# Fitting a helical minibinder to the strands of a dehydrogenase

A β-sheet poses an awkward chemical problem for a binder. Its backbone is polar, while its side chains can place greasy patches right beside acids and bases. A helix lying across it has to cover the hydrophobic parts without stranding charges or hydrogen-bonding groups that were comfortable in water.

Our target is a 3-hydroxyacyl-CoA dehydrogenase from Actinophytocola, possibly a single domain of it, and the binder is a 93-residue miniprotein. All structures and binding outcomes here are computational estimates, and none has been measured.

Target sequence: MSVPLHFEPDERGVALCALPDYEPSHDGEPLRRWSSLRPPGGPQLTLVAPPPECAASVTPETLWRLVLHVLEVLDGRRPVGQLRTLLTDSAYEALLTRLRVVPPGRQHRLRRLHTCYPDAHVVELSAVIDVTAGPPHPPRVHAAAIRMEQVHDRWRLAVLRVL

Starting binder: GAKERLEKLESYGSGEISGSEIIEVLEFYIEELEEAIEEEEDEEKLALLKALLYMVKRLLKVFKKNPNKIYPKDGVEKVIKKLRFMDYLIDNV

Predicted starting complex, target first:
């Protein structure tokens, strides 16, 4: 009768705005039992001790670096094929489609990254991105919605939408 | 608003809940996010709101595939958790 689909709490996946270049958060990943007791003081990143199975593969540092690689591809500084194994087929196609419409000369700089761990096999990311075209154009702020999924012990970027 | 509807969804103890009830909550969140986006002046918060709107719209699409399906409340815990995280981000960024 009941299907226990219980995941550890979300309140521990609080996004922290600690640094301009890096802002990871760890929410209450339900299966990792998570991460409930963050120091509340100044925004600081803490990994609350029970969600071990997500932390090593999708640490804040690795997620930040992955997003930087995506932005480097959008800037034309990194070949898109280098990310092929890190993306699902649908996310790779979305990236290719975005590349067709990004005007040349754009530069994307990651300002902040917010993360949510809704379960042990999923990370949702909201990236705040500064996009510049060079003078005379002012910088613009964009967002990206990103989802990471773990399938068969392999994390891949499954959703990428630059907004 | 959307927070009150989330609280209503959370108040369904171990009873059944339909996909249409979940859809109603998600649609209210979308309306509130769209209104907040029109009114927000801070560039960073605006970008976050747009990302959250996109995420809720994706979730809505999942439930709209079978709106008459009946779920135990525990089966929608991922939705509830994600909505609580969104509320936290909106209130604290």
């Amino acid at each position: 009768m009941s299907v226990p689909l219980h995941f550890e709490p979300d309140e521990r996946g609080v996004a922290l705005c600690a640094l301009p270049d890096y802002e990871p958060s760890h929410d209450g990943e339900p299966l990792r039992r998570w991460s409930s007791l963050r120091p509340p003081g100044g925004p600081q990143l803490t990994l609350v001790a029970p969600p071990p199975e997500c932390a090593a593969s999708v640490t804040p540092e690795t997620l930040w670096r992955l997003v930087l690689h995506v932005l480097e591809v959008l800037d034309g500084r990194r070949p898109v094929g280098q990310l092929r194994t890190l993306l699902t087929d649908s996310a790779y196609e979305a990236l290719l489609t975005r590349l067709r419409v990004v005007p040349p000369g754009r530069q994307h700089r990651l300002r902040r990254l917010h993360t949510c761990y809704p379960d042990a096999h999923v990370v949702e990311l909201s990236a705040v991105i500064d996009v510049t075209a060079g003078p005379p154009h002012p910088p613009r702020v964009h967002a990206a919605a990103i989802r990471m999924e773990q399938v068969h012990d392999r994390w891949r970027l499954a959703v990428l939408r630059v907004l | 608003g959307a927070k009150e509807r989330l609280e209503k969804l959370e108040s369904y103890g171990s009873g059944e809940i339909s996909g249409s009830e979940i859809i109603e909550v998600l649609e209210f969140y979308i309306e509130e996010l769209e209104e907040a986006i029109e009114e927000e002046e801070d560039e960073e918060k605006l970008a976050l709101l747009k990302a959250l709107l996109y995420m809720v719209k994706r979730l809505l699409k999942v439930f709209k595939k079978n709106p008459n399906k009946i779920y135990p409340k525990d089966g929608v815990e991922k939705v509830i958790k994600k909505l609580r995280f969104m509320d936290y981000l909106i209130d604290n960024v």

Initially, the binder's helix 3 lies across the target's Val128, Val141, Ala143 and Ala145, while helix 4 reaches the target's Cys116, Pro118 and Asp119. Each trial is compared with the parent, meaning the best design up to that point.

## M55R

The thing to know about M55R is that it is predicted to strengthen the interaction. Met55, on the binder's helix 3, rests against the target's Ala145. In a new pose, arginine forms a salt bridge with the target's Glu124 and hydrogen bonds to Ser126 and the backbones of Leu125 and Ile146. Its guanidinium group offers a charge and a fan of hydrogen-bond donors, which plausibly suit this polar pocket better than methionine does. The variant becomes the parent.

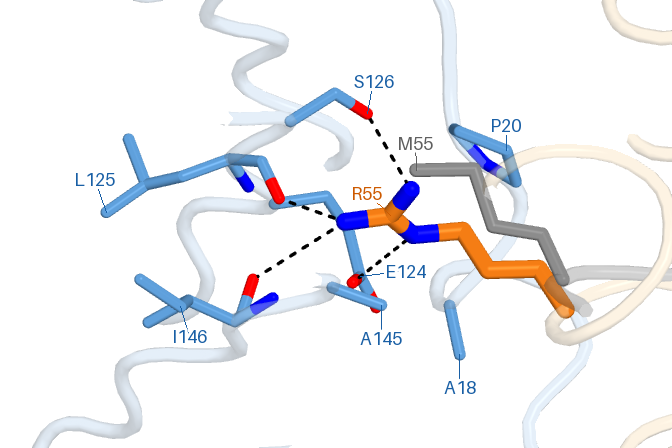
M55R near the target's Glu124, Leu125, Ser126 and Ile146, with the old side chain gray, the new one orange and target residues blue. Dashes in these pictures mark polar contacts in a single prediction; some don't hold up in repeat predictions, and the text doesn't count them.

## R55E

If R55E is engineered into this binder, the target is expected to find it a far looser partner. Arginine's network disappears, and the variant cannot be placed on the target with any confidence. Glutamate would probably repel the target's Glu124, and it cannot donate hydrogen bonds to backbone carbonyls. Arg55 stays.

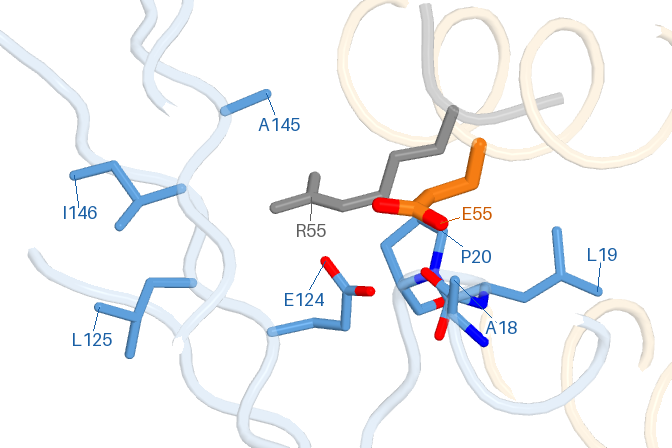
R55E laid onto the parent's pose, near the target's Glu124, Leu125 and Ile146.

## A51V+Y54F+E77Q

Computed against the parent, A51V+Y54F+E77Q comes out positive for binding. On helix 3, Ala51 only grazes the target, whereas valine packs against its Ser126 and Ala145. Phe54 keeps tyrosine's contacts with the target's Ala145, Val159, Arg161 and Leu163, and position 77 makes no lasting contact either way.

Valine filling space above small side chains is an attractive explanation, but the pose shifts and no substitution is tested alone. All three carry forward.

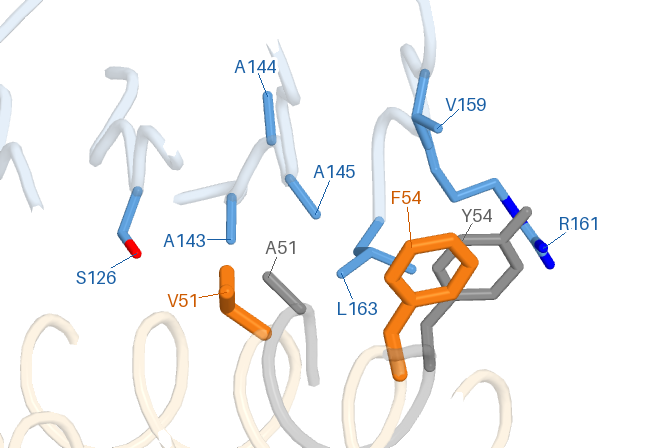
A51V and Y54F beside the target's Ser126, Ala145, Val159, Arg161 and Leu163.

## R55K+Y88D

After R55K+Y88D, the binder is predicted to show a large loss in affinity. Lysine keeps the salt bridge to the target's Glu124 and touches Cys17, but loses arginine's hydrogen bonds. On helix 4, Asp88 gives up tyrosine's packing against the target's Leu5. Either loss could contribute, and the parent is kept.

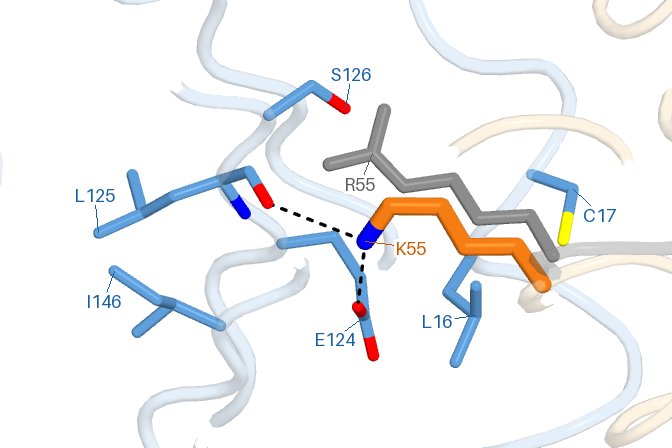
R55K near the target's Cys17, Glu124, Leu125, Ser126 and Ile146.

## E44M+F85L+D87W

Next comes E44M+F85L+D87W, modelled as a looser binder than the parent. On helix 3, Met44 still touches the target's Arg112, but lacks glutamate's salt bridge to it and its packing against Val128. On helix 4, Leu85 loses phenylalanine's contacts with the target's Ala18, Tyr22 and Cys116. Position 87 has no steady partner before or after. The lost charge pair may matter, though the whole pose changes too. None is kept.

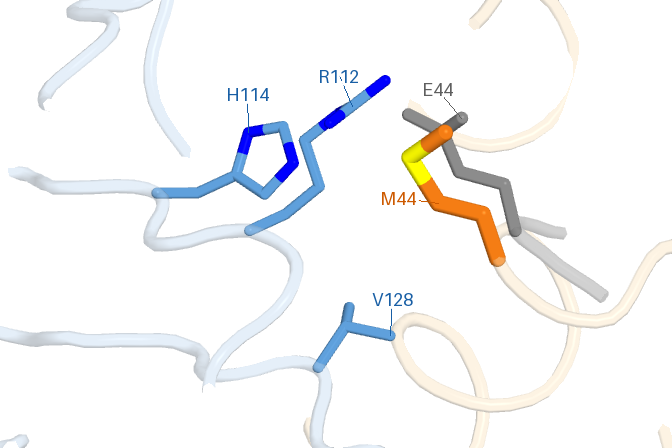
E44M beside the target's Arg112, His114 and Val128.

## R55K+Y88W+D91Y

R55K+Y88W+D91Y is predicted to weaken the interaction. Lys55 again holds the target's Glu124 without arginine's hydrogen bonds, suggesting that charge is only part of the job. In a different pose, Trp88 meets the target's Arg38 and Pro39 instead of Leu5, while position 91 stays out of steady contact. The parent stands.

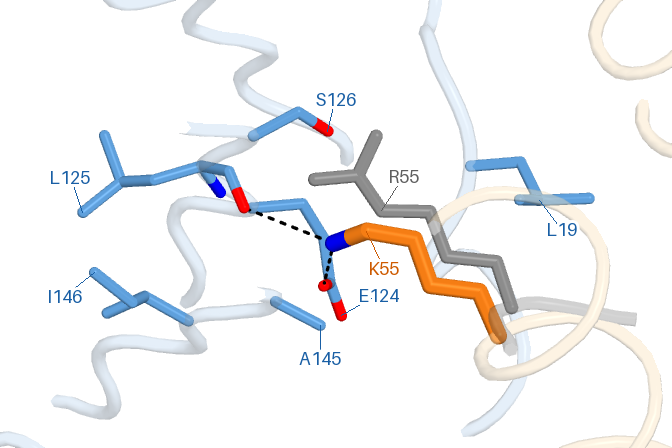
R55K with the target's Glu124, Leu125, Ser126, Ala145 and Ile146.

## Y12K+E44A

With Y12K+E44A built in, the target should find a looser partner, according to the prediction. Position 12, on helix 1, has no regular contact with the target. Ala44 loses the salt bridge to the target's Arg112 and only brushes Arg111 and Val128, while the binder's Leu89 slips off the target's His114. As with methionine, removing the acid beside these arginines is the likely, though not isolated, cost. Neither substitution is kept.

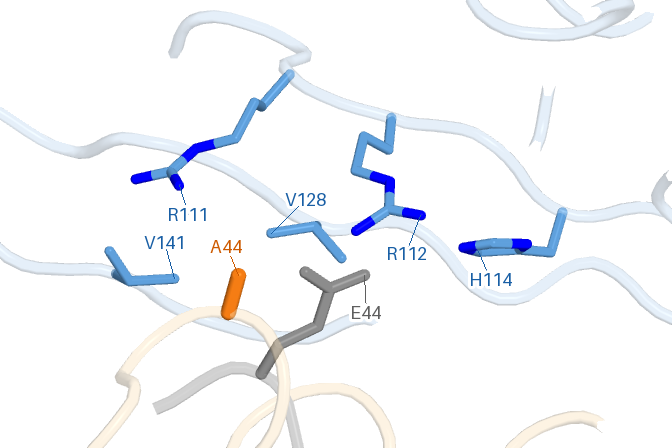
E44A near the target's Arg111, Arg112 and Val128.

## K78R+R84W+D91N

Set against the parent, K78R+R84W+D91N is computed to be about flat for binding. All three sit on helix 4. Arg78 skims the target's Ser25, Asp27 and Pro30, where lysine had no steady partner. Trp84 exchanges arginine's faint touch on the target's Phe7 for packing against Leu5, and Asn91 remains unengaged. These peripheral contacts seem to add little, and the parent is unchanged.

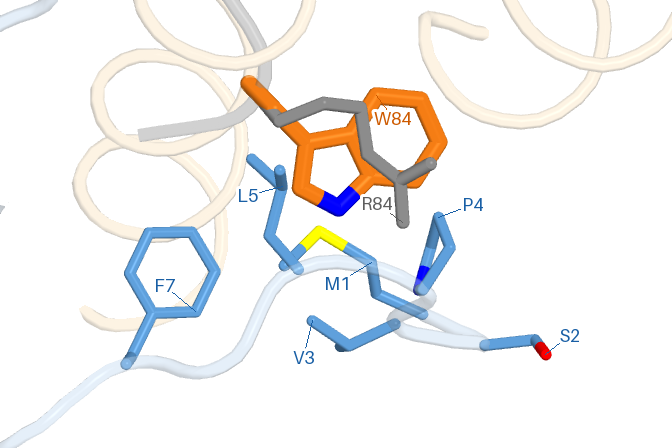
R84W near the target's N-terminal residues, including Leu5 and Phe7.

## R55K+R84K+F85H

After R55K+R84K+F85H, predicted affinity falls below the parent's. Lys55 once more keeps only the salt bridge to the target's Glu124. Lys84 loses a marginal contact with the target's Phe7, and His85 loses phenylalanine's packing on Ala18, Tyr22 and Cys116. The recurring loss of arginine's hydrogen bonds is suggestive, but this trial cannot apportion the cost. The set is dropped.

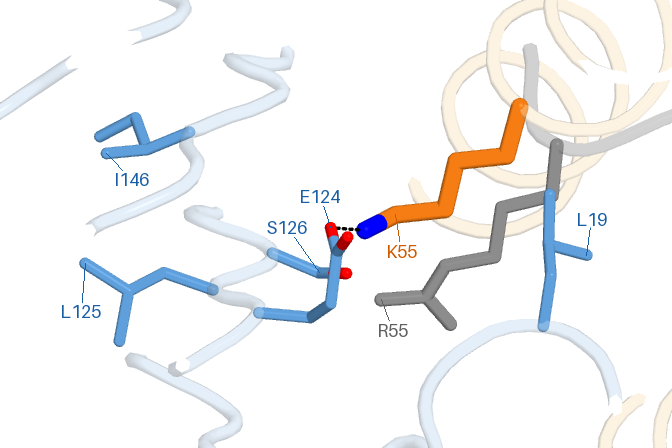
R55K beside the target's Glu124, Leu125, Ser126 and Ile146.

## F85H

F85H is evaluated alone here, and is predicted to bind about as tightly as the parent. Histidine makes no steady contact, so phenylalanine's packing against the target's Ala18, Tyr22 and Cys116 appears dispensable. That points toward R55K as the main cost in the previous trial, although R84K is not excluded. The parent keeps Phe85.

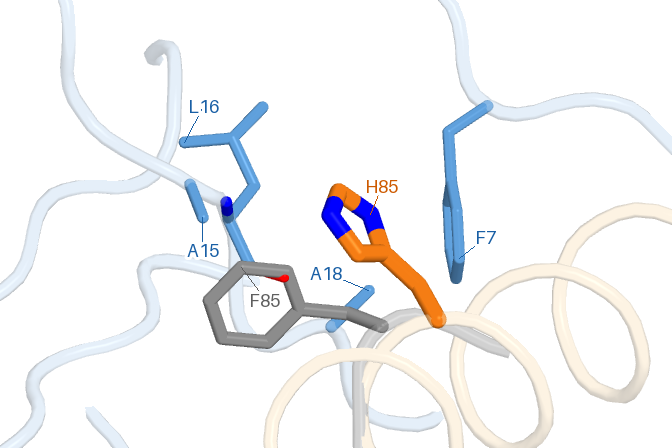
F85H near the target's Phe7, Ala15, Leu16 and Ala18.

## R55Y

What matters about R55Y is that it greatly weakens the modelled interaction. Tyrosine packs against the target's Glu124 and Ala145 and still hydrogen bonds to the backbones of Leu125 and Ile146. However, the salt bridge and the bond to Ser126 are gone. Lysine keeps the charge and tyrosine keeps the backbone bonds, but the pocket seems to want them together. Arginine remains.

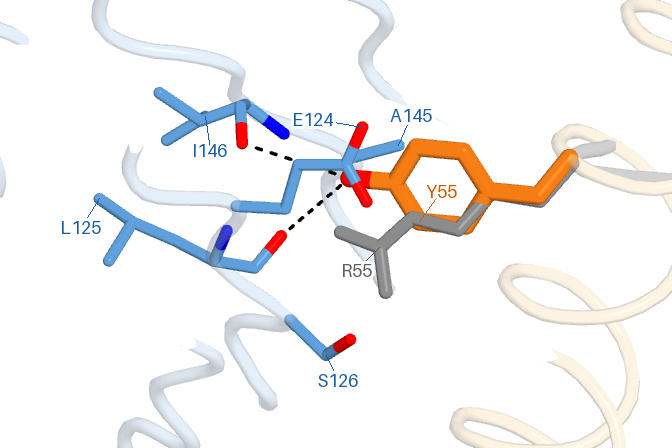
R55Y among the target's Glu124, Leu125, Ser126, Ala145 and Ile146.

## L48V+K81I

If L48V+K81I is introduced, the target is predicted to find the binder a looser partner. Leu48, on helix 3, packs against the target's His114 and Val128, whereas the shorter valine hardly reaches His114. On helix 4, Ile81 loses lysine's contacts with the target's Val14 and Leu16. Reduced reach at either position could explain the result, and the pose changes as well. Both are discarded.

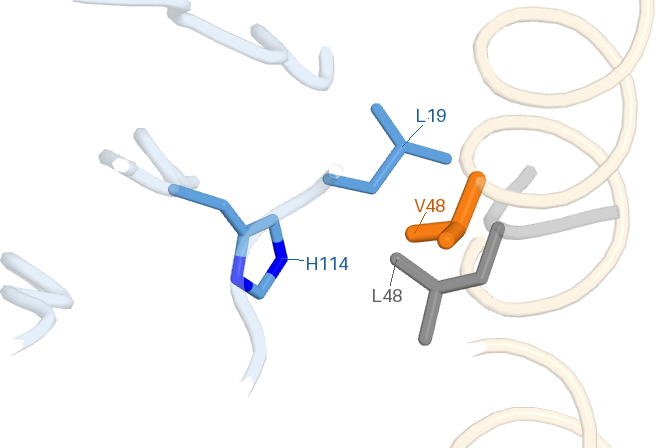
L48V near the target's Leu19 and His114.

## L89I

The computed comparison of L89I with the parent is essentially flat. Near the end of helix 4, both isomers pack against the target's His114, despite a different pose. This contact seems to tolerate either branching pattern. The parent retains leucine.

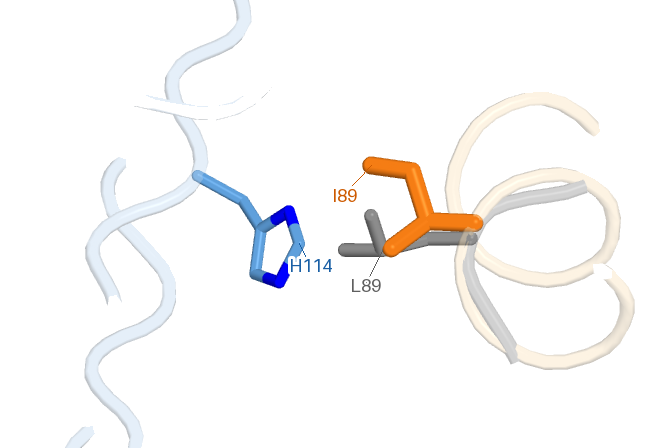
L89I beside the target's His114.

## E43Y+E44Q+F85L

After E43Y+E44Q+F85L, a large loss in affinity is expected. Tyr43, on helix 3, keeps the contact with the target's Val141 but loses glutamate's salt bridge to Arg111. Gln44 replaces the salt bridge to the target's Arg112 with a hydrogen bond, and Leu85 moves from phenylalanine's partners to the target's Val14. Since Phe85's packing looked dispensable, neutralizing both acids beside a basic patch is the likelier cause. Nothing carries forward.

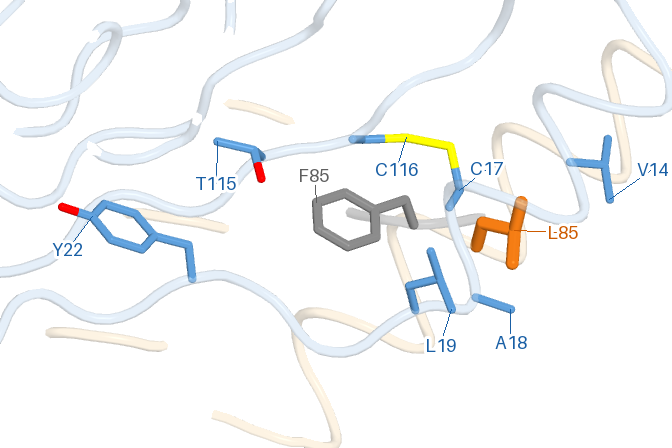
F85L near the target's Val14, Ala18, Tyr22 and Cys116.

## K82I+F85H+L89I

Now consider K82I+F85H+L89I, which is predicted to bind more tightly than the parent. On helix 4, Lys82 pairs with the target's Glu124 but also lies near the like charge of Arg147. Isoleucine gives up both interactions and packs against the target's Pro118 and Glu124. His85 now rests on the target's Thr115 and Cys116, and Ile89 stays on His114. As the pose shifts, the binder's Ala47 trades the target's Val128 for His142, and the binder's Val51 gains Ala143 and Ala144.

F85H and L89I were each neutral alone, which implicates K82I or the combination. Relieving repulsion while adding nonpolar packing is a reasonable reading. All three enter the parent.

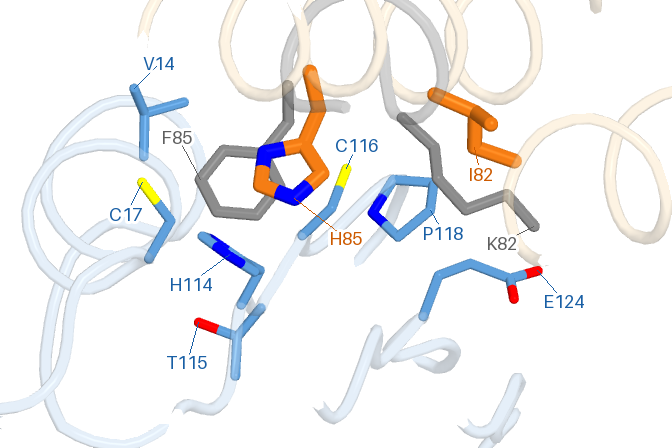
K82I and F85H near the target's Thr115, Cys116, Pro118 and Glu124.

## E43D+K50M+H85Y

E43D+K50M+H85Y is predicted to weaken the interaction sharply. Asp43 still touches the target's Val141, and Met50, on helix 3, packs against Leu163, which lysine only brushed. Tyr85 keeps the target's Cys116 but loses Thr115. Meanwhile, the binder's Ala47 and Val51 lose their newly gained contacts with the target's His142, Ala143 and Ala144. Helix 3 may be seated less well, though no single substitution can be blamed. The parent stays.

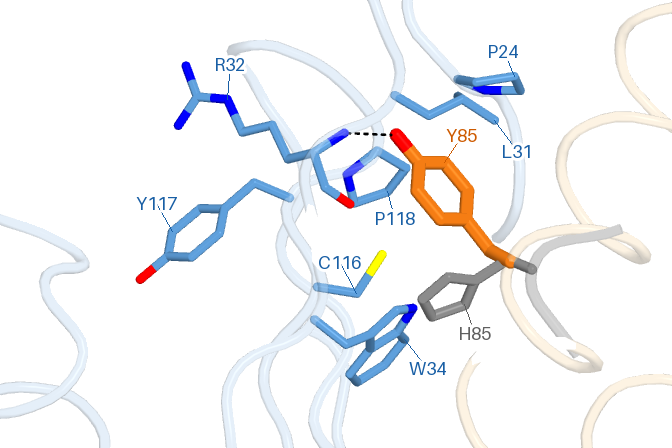
H85Y near the target's Trp34, Cys116, Tyr117 and Pro118.

## Y12L+I22V

Engineer in Y12L+I22V, and the target is expected to find a tighter partner. Neither position, on helices 1 and 2 respectively, holds a contact with the target before or after. The pose shifts: the binder's Glu43 and Arg55 pick up backbone hydrogen bonds to the target's Val141 and Ile146 respectively, and its Lys50 packs against Leu163. The binder's Leu48 and Val51 lose some packing.

Direct contacts do not explain this gain, which may reflect how the helices settle against each other. Both substitutions carry forward.

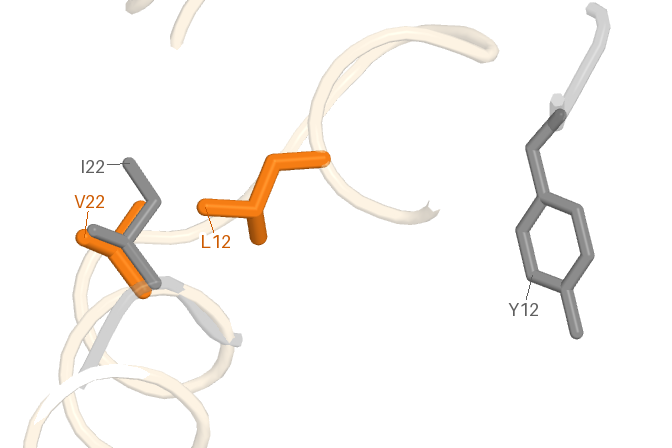
Y12L and I22V, with no target residue close enough to draw.

## S14K+V93A

Computed against the parent, S14K+V93A is about level for binding. Position 14, on helix 1, and position 93, at the binder's C-terminus, make no persistent target contact in either form, consistent with the small effect. Neither is adopted.

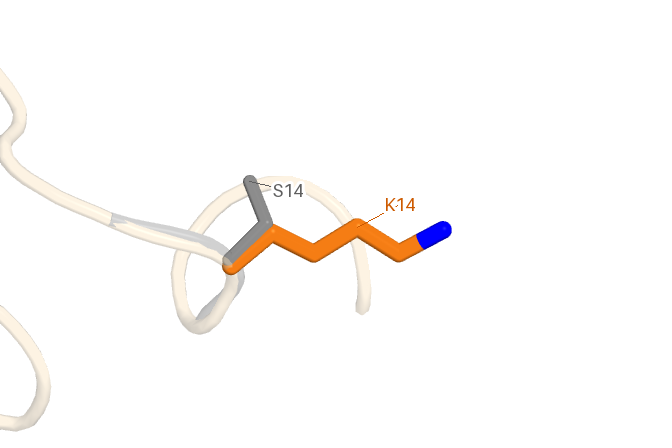
S14K, with no target residue near enough to be shown.

## The resulting design

The best design overall carries Y12L+I22V+A51V+Y54F+M55R+E77Q+K82I+F85H+L89I. It is predicted to bind far better than the starting design, with a confidently modelled interface.

Final binder: GAKERLEKLESLGSGEISGSEVIEVLEFYIEELEEAIEEEEDEEKLALLKVLLFRVKRLLKVFKKNPNKIYPKDGVQKVIKILRHMDYIIDNV

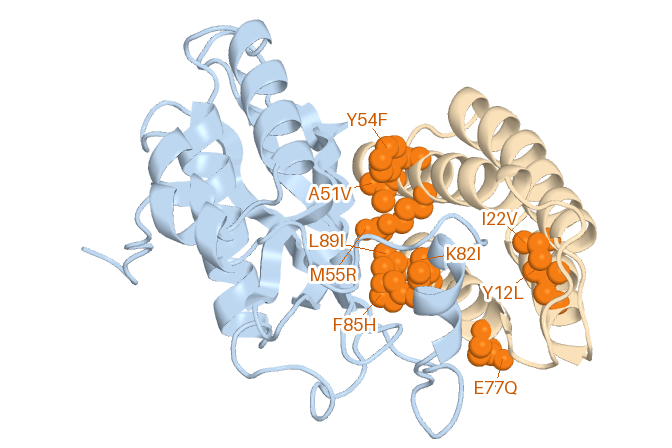
The final complex, with the target pale blue, the binder pale orange and side chains that differ from the start as orange spheres.

## What this target wants

Above all, the predictions favor arginine at binder position 55, pairing with the target's Glu124 while hydrogen bonding to Ser126 and the nearby backbone. Methionine, glutamate and tyrosine all do worse there, as does every variant containing lysine.

Along the rest of helix 3, they favor glutamates at 43 and 44, beside the target's Val141, Arg111 and Arg112. Nonpolar side chains cover the strands: Ala47 over the target's His142 and Ala143, Leu48 on Val128, Val51 over Ala143 and Ala145, and Phe54 against Val159 and Arg161. Most of this evidence comes from combined substitutions.

On helix 4, the favored design places Ile82 against the target's Pro118, His85 on Cys116 and Ile89 on His114, with Lys78 pairing with Asp119. Positions 85 and 89 tolerate some variation. The predictions argue against replacing Arg55, neutralizing the acids near the target's arginines, or, more tentatively, shortening Leu48, and they show no reward for adding bulky aromatics at the periphery.